Engineer: The target is a Tat pathway signal protein from Acetobacteraceae, possibly just one domain of it: MTAAMRDDRHRSASRRPWSGVILGAGLAAALAGAARAEAPPPLQLELNRLEPMAGTAEGCRIWLVLGNDAEGAAPVGTLRLDLVMFGTDGQVARRAAVELGPVGAGRTVVRLFDLAGLACDRLGRMLVNDVLACKVGGQDQPDCAERLRPASRTGIRFGL

The starting binder is a nanobody: QVQLQESGGGLVQPGGSLRLSCAASGSTSGIIQTGWYRQDPGKGRELVALIFSGGYKYYAGSVKGRFTISRDNAKNTVYLEMSSLKPEDTAVYYCNAVKILPGAKTKRFWGQGTQVTVSS

Here is the predicted structure of the unmutated complex.
């Protein structure tokens, strides 16, 4: 049962010349770029847990939660991020490219990655520095970074 | 293992207000998001609002500015304050929560739904 999430990406309207003759009346502006669909729901990205790695005093396992909550949203096939981890001293301690996809429509997934040589209590904050790839419904989505909502449930900040 | 109980639905005139509640019970630690969806008969469910454990809130465009989602952690309850209600807000409203489980897995829980009807 597919809702037609329609797709009349609303709009509305743009201004058009009409019967009142205005001097200099040109052609109506192109309408296509002004129509706007309802904004897609967020890609919520939560730093959920910092877990000391077993068998090492100097590693931290990162738990990221990625949600794709709209029913009718297209599956996210690829979401690859450039993450920067700052130490508690404020200096960049690590930089990593991480793949968070796939995540199907209406689904939430957990992704783990390990920071060897950086203990959890030495991690000061995380930054989404860039979106390296984002494919939704099989297509590149250039506005994907605008959908991200980084958040943290831990004692460190996670943001853009 | 998580039970969600909605309440607060009912019949209201256009322009009126309602407050929906979603009380969570059972093993509620590990819930990372709670939200409200709504469904007309014969249609799919539409996301209305989300609140995440980090505090971020999301609203569908059709309700932004009219609806407010909030959370009372002491009561394990999420609210949807609905104002300036319109006939098109008529639907069954469902609460949904997502919980992290052991082994880095997730599970979604749904309430039974509460009817909201906006008509004169």
């Amino acid at each position: 049962m597919t809702a037609a999430m329609r797709d009349d990406r609303h709009r509305s309207a743009s201004r058009r010349p009409w019967s009142g003759v205005i001097l200099g009346a040109g052609l109506a502006a192109a309408l296509a770029g002004a129509a706007r669909a309802e904004a897609p729901p967020p890609l919520q990205l939560e730093l959920n847990r910092l877990e000391p790695m077993a068998g090492t005093a100097e590693g931290c396992r990162i738990w990221l939660v990625l949600g794709n909550d709209a029913e009718g949203a297209a599956p996210v096939g690829t979401l690859r991020l450039d993450l920067v981890m700052f130490g508690t001293d404020g200096q960049v301690a690590r930089r990593a490219a991480v793949e968070l996809g796939p995540v199907g429509a209406g689904r939430t997934v957990v992704r783990l990655f390990d920071l060897a040589g950086l203990a959890c209590d030495r991690l000061g904050r995380m930054l989404v520095n860039d979106v390296l790839a984002c494919k939704v419904g099989g297509q590149d989505q250039p506005d994907c970074a605008e959908r991200l909502r980084p958040a943290s449930r831990t004692g460190i900040r996670f943001g853009l | 293992q998580v039970q969600l109980q909605e309440s607060g639905g009912g019949l209201v005139q256009p322009g009126g207000s309602l407050r929906l509640s979603c009380a969570a019970s059972g093993s509620t630690s590990g819930i990372i998001q709670t939200g409200w969806y709504r469904q007309d008969p014969g249609k799919g469910r539409e996301l209305v609002a989300l609140i995440f454990s980090g505090g971020y809130k999301y609203y569908a465009g059709s309700v932004k500015g009219r609806f407010t989602i909030s959370r009372d952690n002491a009561k394990n309850t999420v609210y949807l304050e609905m104002s300036s209600l319109k006939p098109e807000d008529t639907a069954v409203y469902y609460c949904n929560a997502v919980k992290i489980l052991p082994g880095a897995k997730t599970k979604r829980f749904w309430g039974q739904g509460t009817q909201v009807t906006v008509s004169s």

How does it sit?

Analyst: Every structure and binding effect here comes from computation rather than measurement. Numbering runs sequentially along each chain, not by an antibody scheme. All three binding loops lie against the target's strands and adjoining loops. CDR1 meets target V65 and D69, CDR2 covers target P42, Q44 and E46, and CDR3 runs along target T108, V110 and L112.

Engineer: Take G30→K + Y56→F. G30 in CDR1 has no steady contact, and Y56 in CDR2 rests on target P42 and R149. I claim this variant binds better. Do you agree?

Analyst: I disagree; it is predicted to bind worse, and no reliable pose emerges. It adds a positive charge and removes a hydroxyl, and the two effects can't be separated.

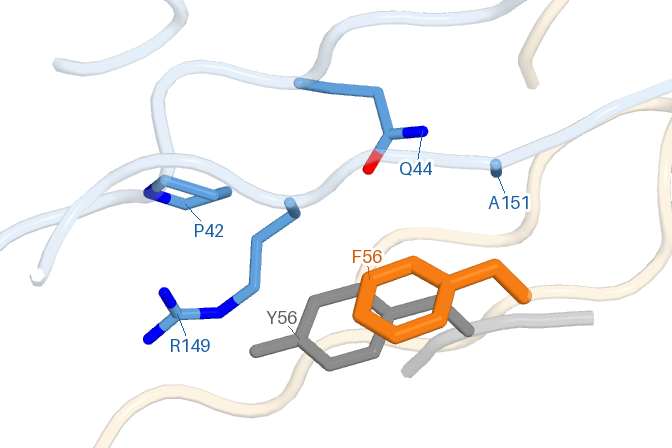
Y56→F, with the old side chain gray, the new one orange, and target P42, Q44 and R149 blue. In every panel, a dashed line is a polar contact in that particular model; only those that persist from model to model count as bonds in the text.

Engineer: Would you expect I32→E to help? This CDR1 isoleucine lies against target V65.

Analyst: No, it should hinder engagement. The binder has no dependable placement, plausibly because a carboxylate pays to shed water beside a valine that offers no polar partner.

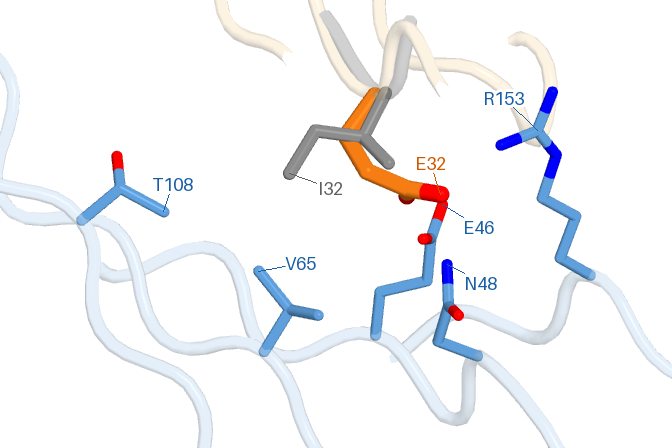
I32→E overlaid on the earlier pose, near target E46, N48 and V65.

Engineer: Suppose G30→F + I32→E were present, replacing the free glycine and that contact with target V65. Would the binder be poorer?

Analyst: Yes, it is predicted to be poorer, with an uncertain pose. The phenylalanine doesn't rescue the glutamate, though its own effect is unknown.

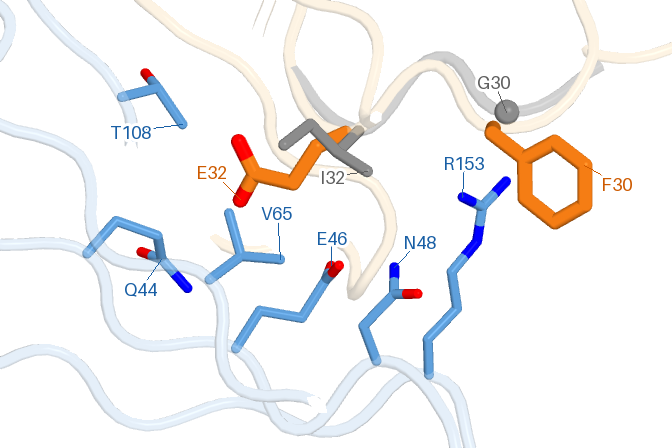
G30→F + I32→E overlaid on the earlier pose, near target E46, V65 and R153.

Engineer: R108 in CDR3 forms a salt bridge with target D69 and a hydrogen bond to the backbone of target G106. Would you agree that R108→K binds better?

Analyst: No, modelled binding is worse, and the pose is unresolved. Lysine keeps the charge, but probably can't serve both partners as arginine's broad guanidinium does.

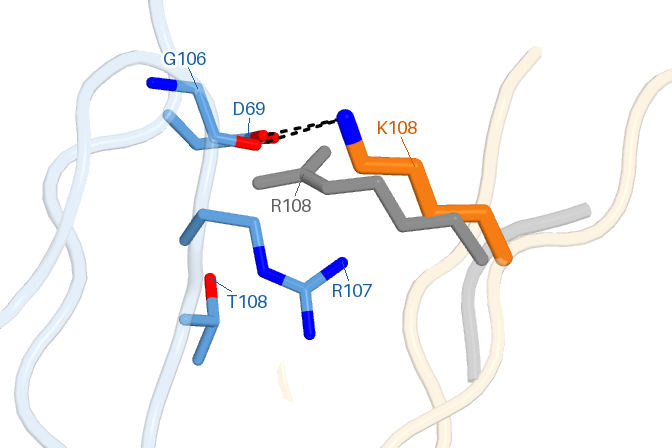
R108→K beside target D69, G106 and T108.

Engineer: Should V98→T help? This CDR3 valine sits against target T108.

Analyst: No, it is expected to hurt. No clear binding mode appears. Threonine has nearly valine's shape, so the likely cost is a hydroxyl where a nonpolar methyl fits.

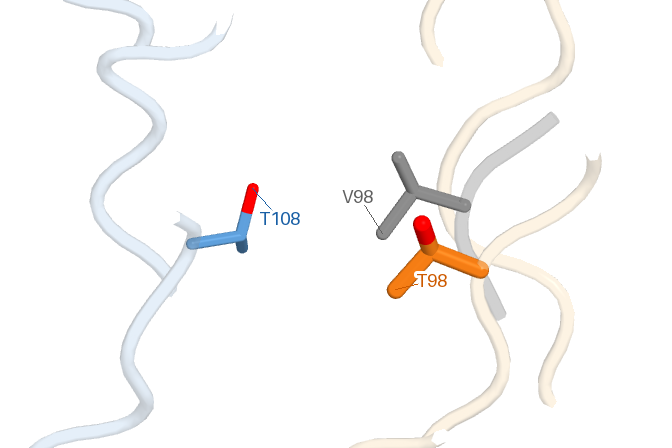
V98→T beside target T108.

Engineer: In CDR2, S53 hydrogen-bonds to target E46 and touches R153, while Y58 lies on target P41 and P42. Would S53→Y + Y58→R make a poorer binder?

Analyst: Yes, by prediction, and its placement is doubtful. Tyrosine may crowd the serine's site, or arginine may suit the prolines less than an aromatic ring does.

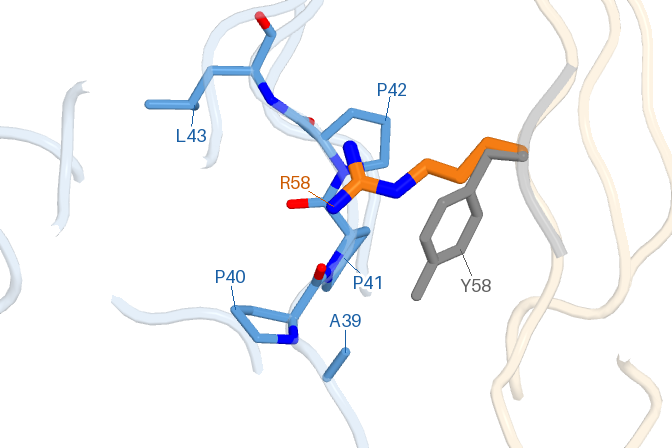
Y58→R overlaid on the earlier pose, near target P40, P41 and P42.

Engineer: I31 in CDR1 only grazes target R153. My claim is that I31→F beats the incumbent.

Analyst: I disagree; computed binding is worse. There is no trustworthy pose, and so faint an original contact doesn't explain the loss.

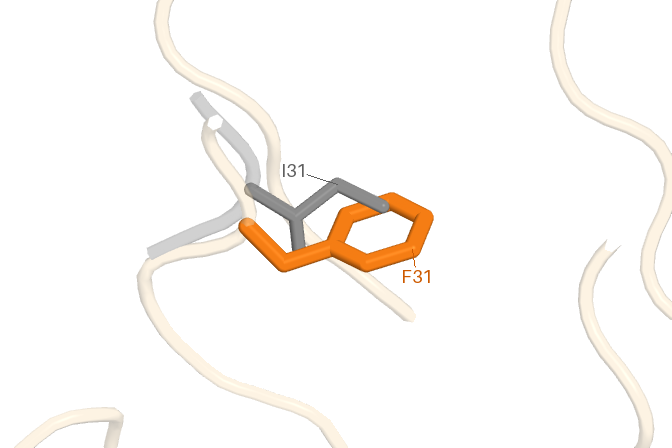
I31→F, with no target residue close enough to be drawn.

Engineer: Would I32→D + R108→Q help? The isoleucine meets target V65, and the arginine holds target D69 and G106.

Analyst: No, it is predicted to weaken engagement. The pose is unsettled. Both a charge at a nonpolar contact and the removal of a salt bridge could contribute.

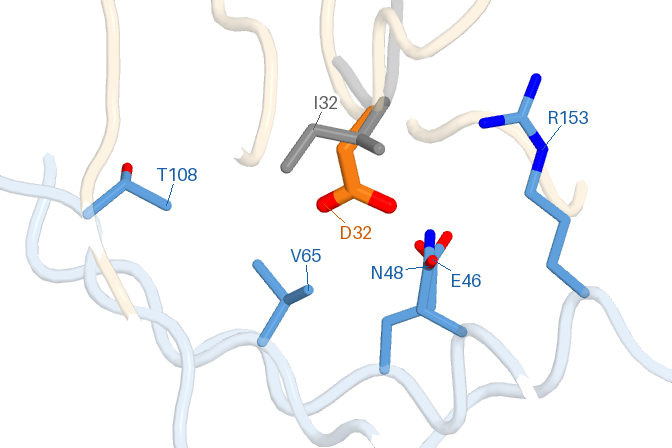
I32→D overlaid on the earlier pose, near target E46, N48 and V65.

Engineer: Suppose CDR2 carried L50→V + Y58→G. L50 leans on target D69, and Y58 on target P41 and P42. Is that a poorer binder?

Analyst: Yes, it is expected to be, and it lacks a convincing pose. Both changes remove packing surface, and glycine may also loosen the backbone.

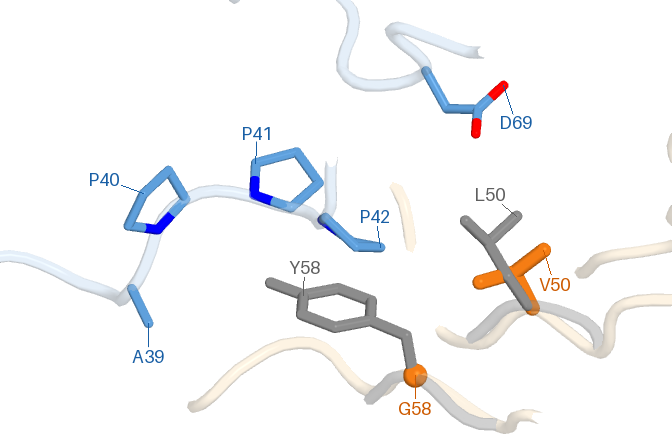
L50→V + Y58→G overlaid on the earlier pose, near target P41, P42 and D69.

Engineer: I32→M + V98→L replaces the side chains resting on target V65 and T108, respectively. I claim it binds better. Agree or disagree?

Analyst: Disagree; predicted binding is worse, with no firm pose. Both replacements are nonpolar, so shape may be the trouble: each reaches farther and gives up a branch next to the backbone. The starting design is still the incumbent.

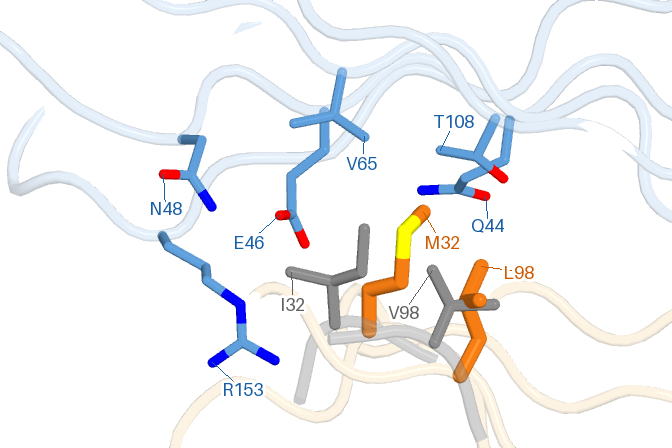
I32→M + V98→L near target E46, V65 and T108.

Engineer: Would you expect G30→D to help? It replaces the CDR1 glycine that has no steady contact.

Analyst: Yes, it is predicted to bind far better. Binder D30 forms a salt bridge with target R49, which probably adds an anchor without sacrificing another side chain's contact. Neither lysine nor phenylalanine could supply that negative charge. This variant becomes the incumbent.

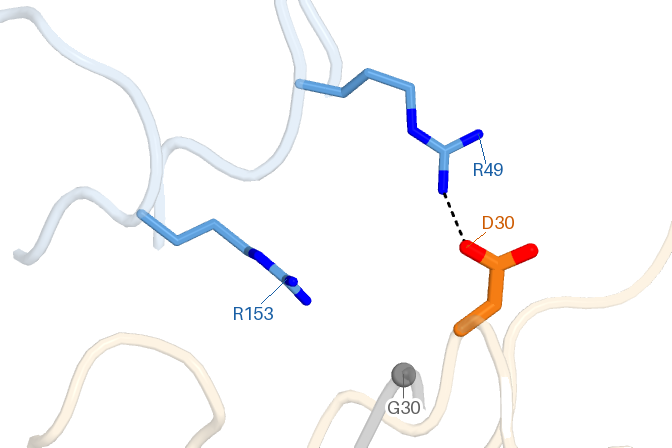
G30→D beside target R49 and R153.

Engineer: Suppose I32→V + Q33→L were added in CDR1. In the incumbent, I32 lies against target V65, and Q33 hydrogen-bonds to target D69 and T108. Would the binder be poorer?

Analyst: No, it is modelled as a better one, and both changes carry forward. Binder V32 keeps the contact with target V65, while L33 only brushes target D69 and T108. Valine retains isoleucine's nonpolar, branched character in less space, which may suit the site. Binder V98 also settles against target T108 again, perhaps offsetting the lost hydrogen bonds. Neither change can take the credit alone.

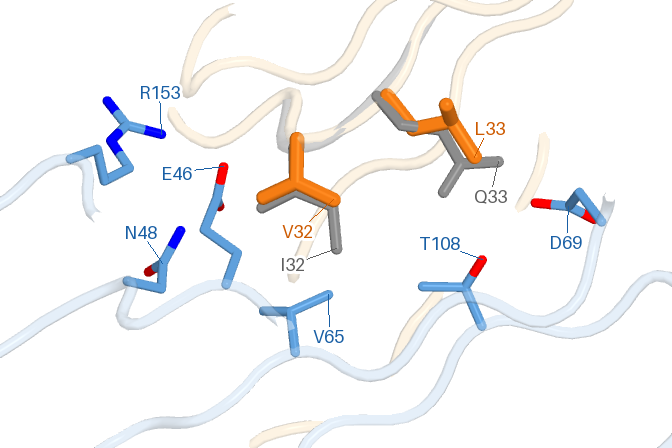
I32→V + Q33→L near target V65, D69 and T108.

Engineer: F52 in CDR2 rests on target Q44. I claim F52→T binds better than the incumbent. Do you agree?

Analyst: I agree, computed binding is better, and the change is kept. Binder T52 still meets target Q44, and framework L47 shifts its contact from target A70 to D69. A small polar side chain may suit the glutamine better than a bulky ring, and may let the binder seat itself a little differently.

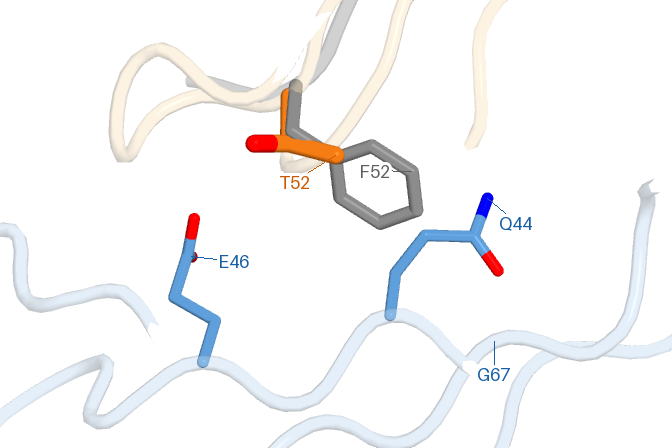
F52→T beside target Q44, E46 and G67.

Engineer: Would S53→K help engagement? This CDR2 serine now hydrogen-bonds to target E46 through both backbone and side chain, and touches target R153.

Analyst: No, predicted binding is far worse, and no reliable placement remains. Lysine might seem a natural partner for glutamate, but it is probably too long to reproduce the serine's bond, and it brings positive charge near target R153. Crowding would also fit the earlier variant with tyrosine here.

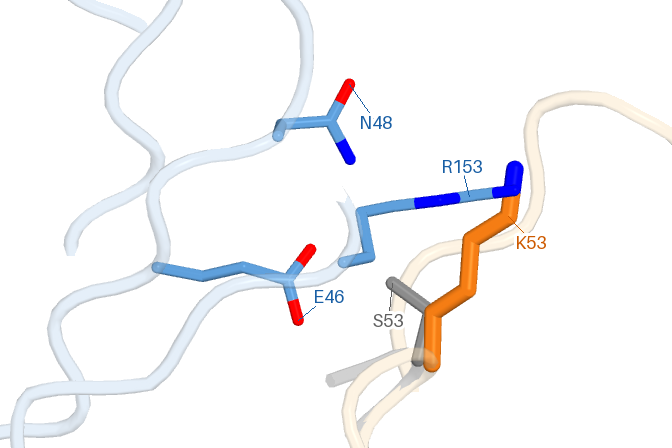
S53→K overlaid on the earlier pose, near target E46, N48 and R153.

Engineer: Suppose L33→F were present. That CDR1 leucine only skims target D69 and T108. Would it make a poorer binder?

Analyst: Yes, a poorer one by prediction. The ring lies against target Q44, V65, G67 and T108, but binder L50 loses its contact with target D69. The added bulk may push neighboring surfaces apart, so more contacts at one position need not improve the whole interface. Leucine stays.

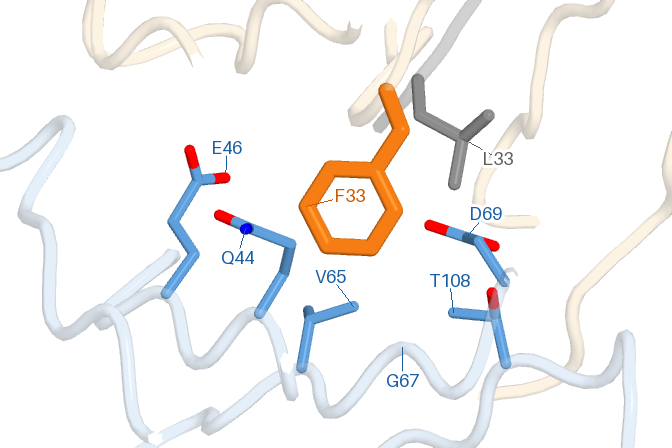
L33→F among target Q44, V65, G67, D69 and T108.

Engineer: Consider Y56→W + I100→L. Y56 in CDR2 now rests on target Q44 and R149, and I100 in CDR3 on target W63 and V110. Would you agree that it beats the incumbent?

Analyst: No, modelled binding is far worse, and the pose is uncertain. Both changes keep their chemical class but alter shape, with a larger ring in one and a shifted branch in the other. Either could spoil a close fit.

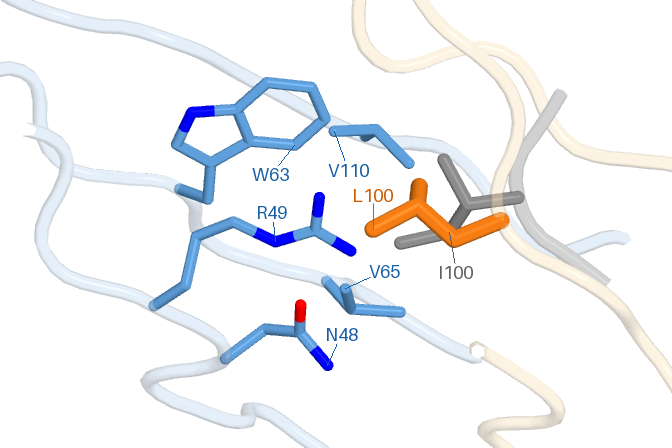
I100→L overlaid on the earlier pose, near target W63, V65 and V110.

Engineer: Would you expect Y56→L alone to help, replacing that tyrosine against target Q44 and R149?

Analyst: No, it is expected to bind far worse. Leucine still touches target R149 but loses Q44. Tyrosine's long, flat side chain probably spans the two in a way leucine can't. The phenylalanine and tryptophan variants fit a preference for tyrosine itself, though each carries a second change.

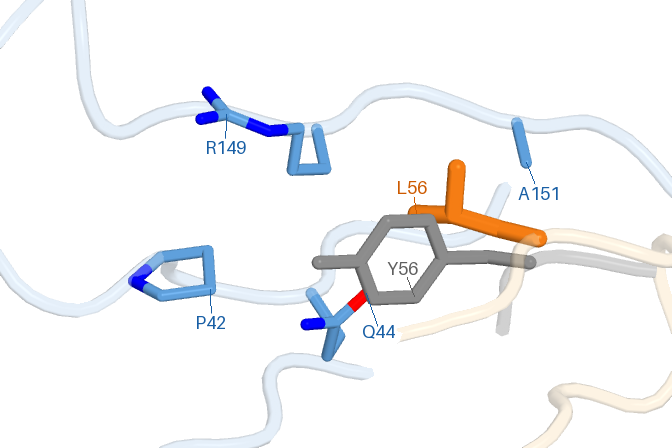
Y56→L near target P42, Q44 and R149.

Engineer: Which design is best overall?

Analyst: The one carrying G30→D + I32→V + Q33→L + F52→T. It is predicted to bind far better than the start, and its interface is modelled with confidence: QVQLQESGGGLVQPGGSLRLSCAASGSTSDIVLTGWYRQDPGKGRELVALITSGGYKYYAGSVKGRFTISRDNAKNTVYLEMSSLKPEDTAVYYCNAVKILPGAKTKRFWGQGTQVTVSS

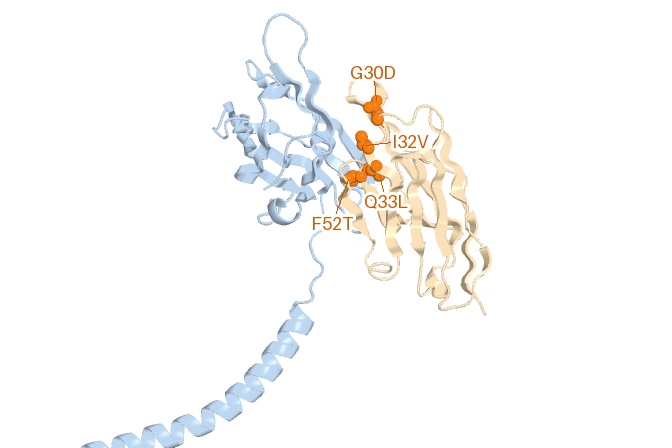
The final complex, with the target pale blue, the binder pale orange, and the side chains that differ from the start as orange spheres.

Engineer: So what does this target want from a binder?

Analyst: The predictions favor polar anchors of the proper charge and reach. On the binder, those are aspartate at 30 for target R49, a small serine at 53 for target E46, and arginine at 108 for target D69 and the G106 backbone.

Between them, the predictions favor closely fitted nonpolar side chains: binder V32 on target V65, V98 on target T108, and I100 on target W63 and V110. In CDR2 they prefer threonine to phenylalanine at 52, and tyrosine at 56 across target Q44 and R149. Binder L50 on target D69 and Y58 on target P42 and A70 also look worth keeping, though they, like I100, are changed only in pairs.

They argue against acids at binder position 32, a hydroxyl at 98, phenylalanine at 31 or 33, and long or bulky side chains at 53. Even conservative changes deserve caution, since lysine for arginine at 108 keeps the charge and still weakens predicted binding.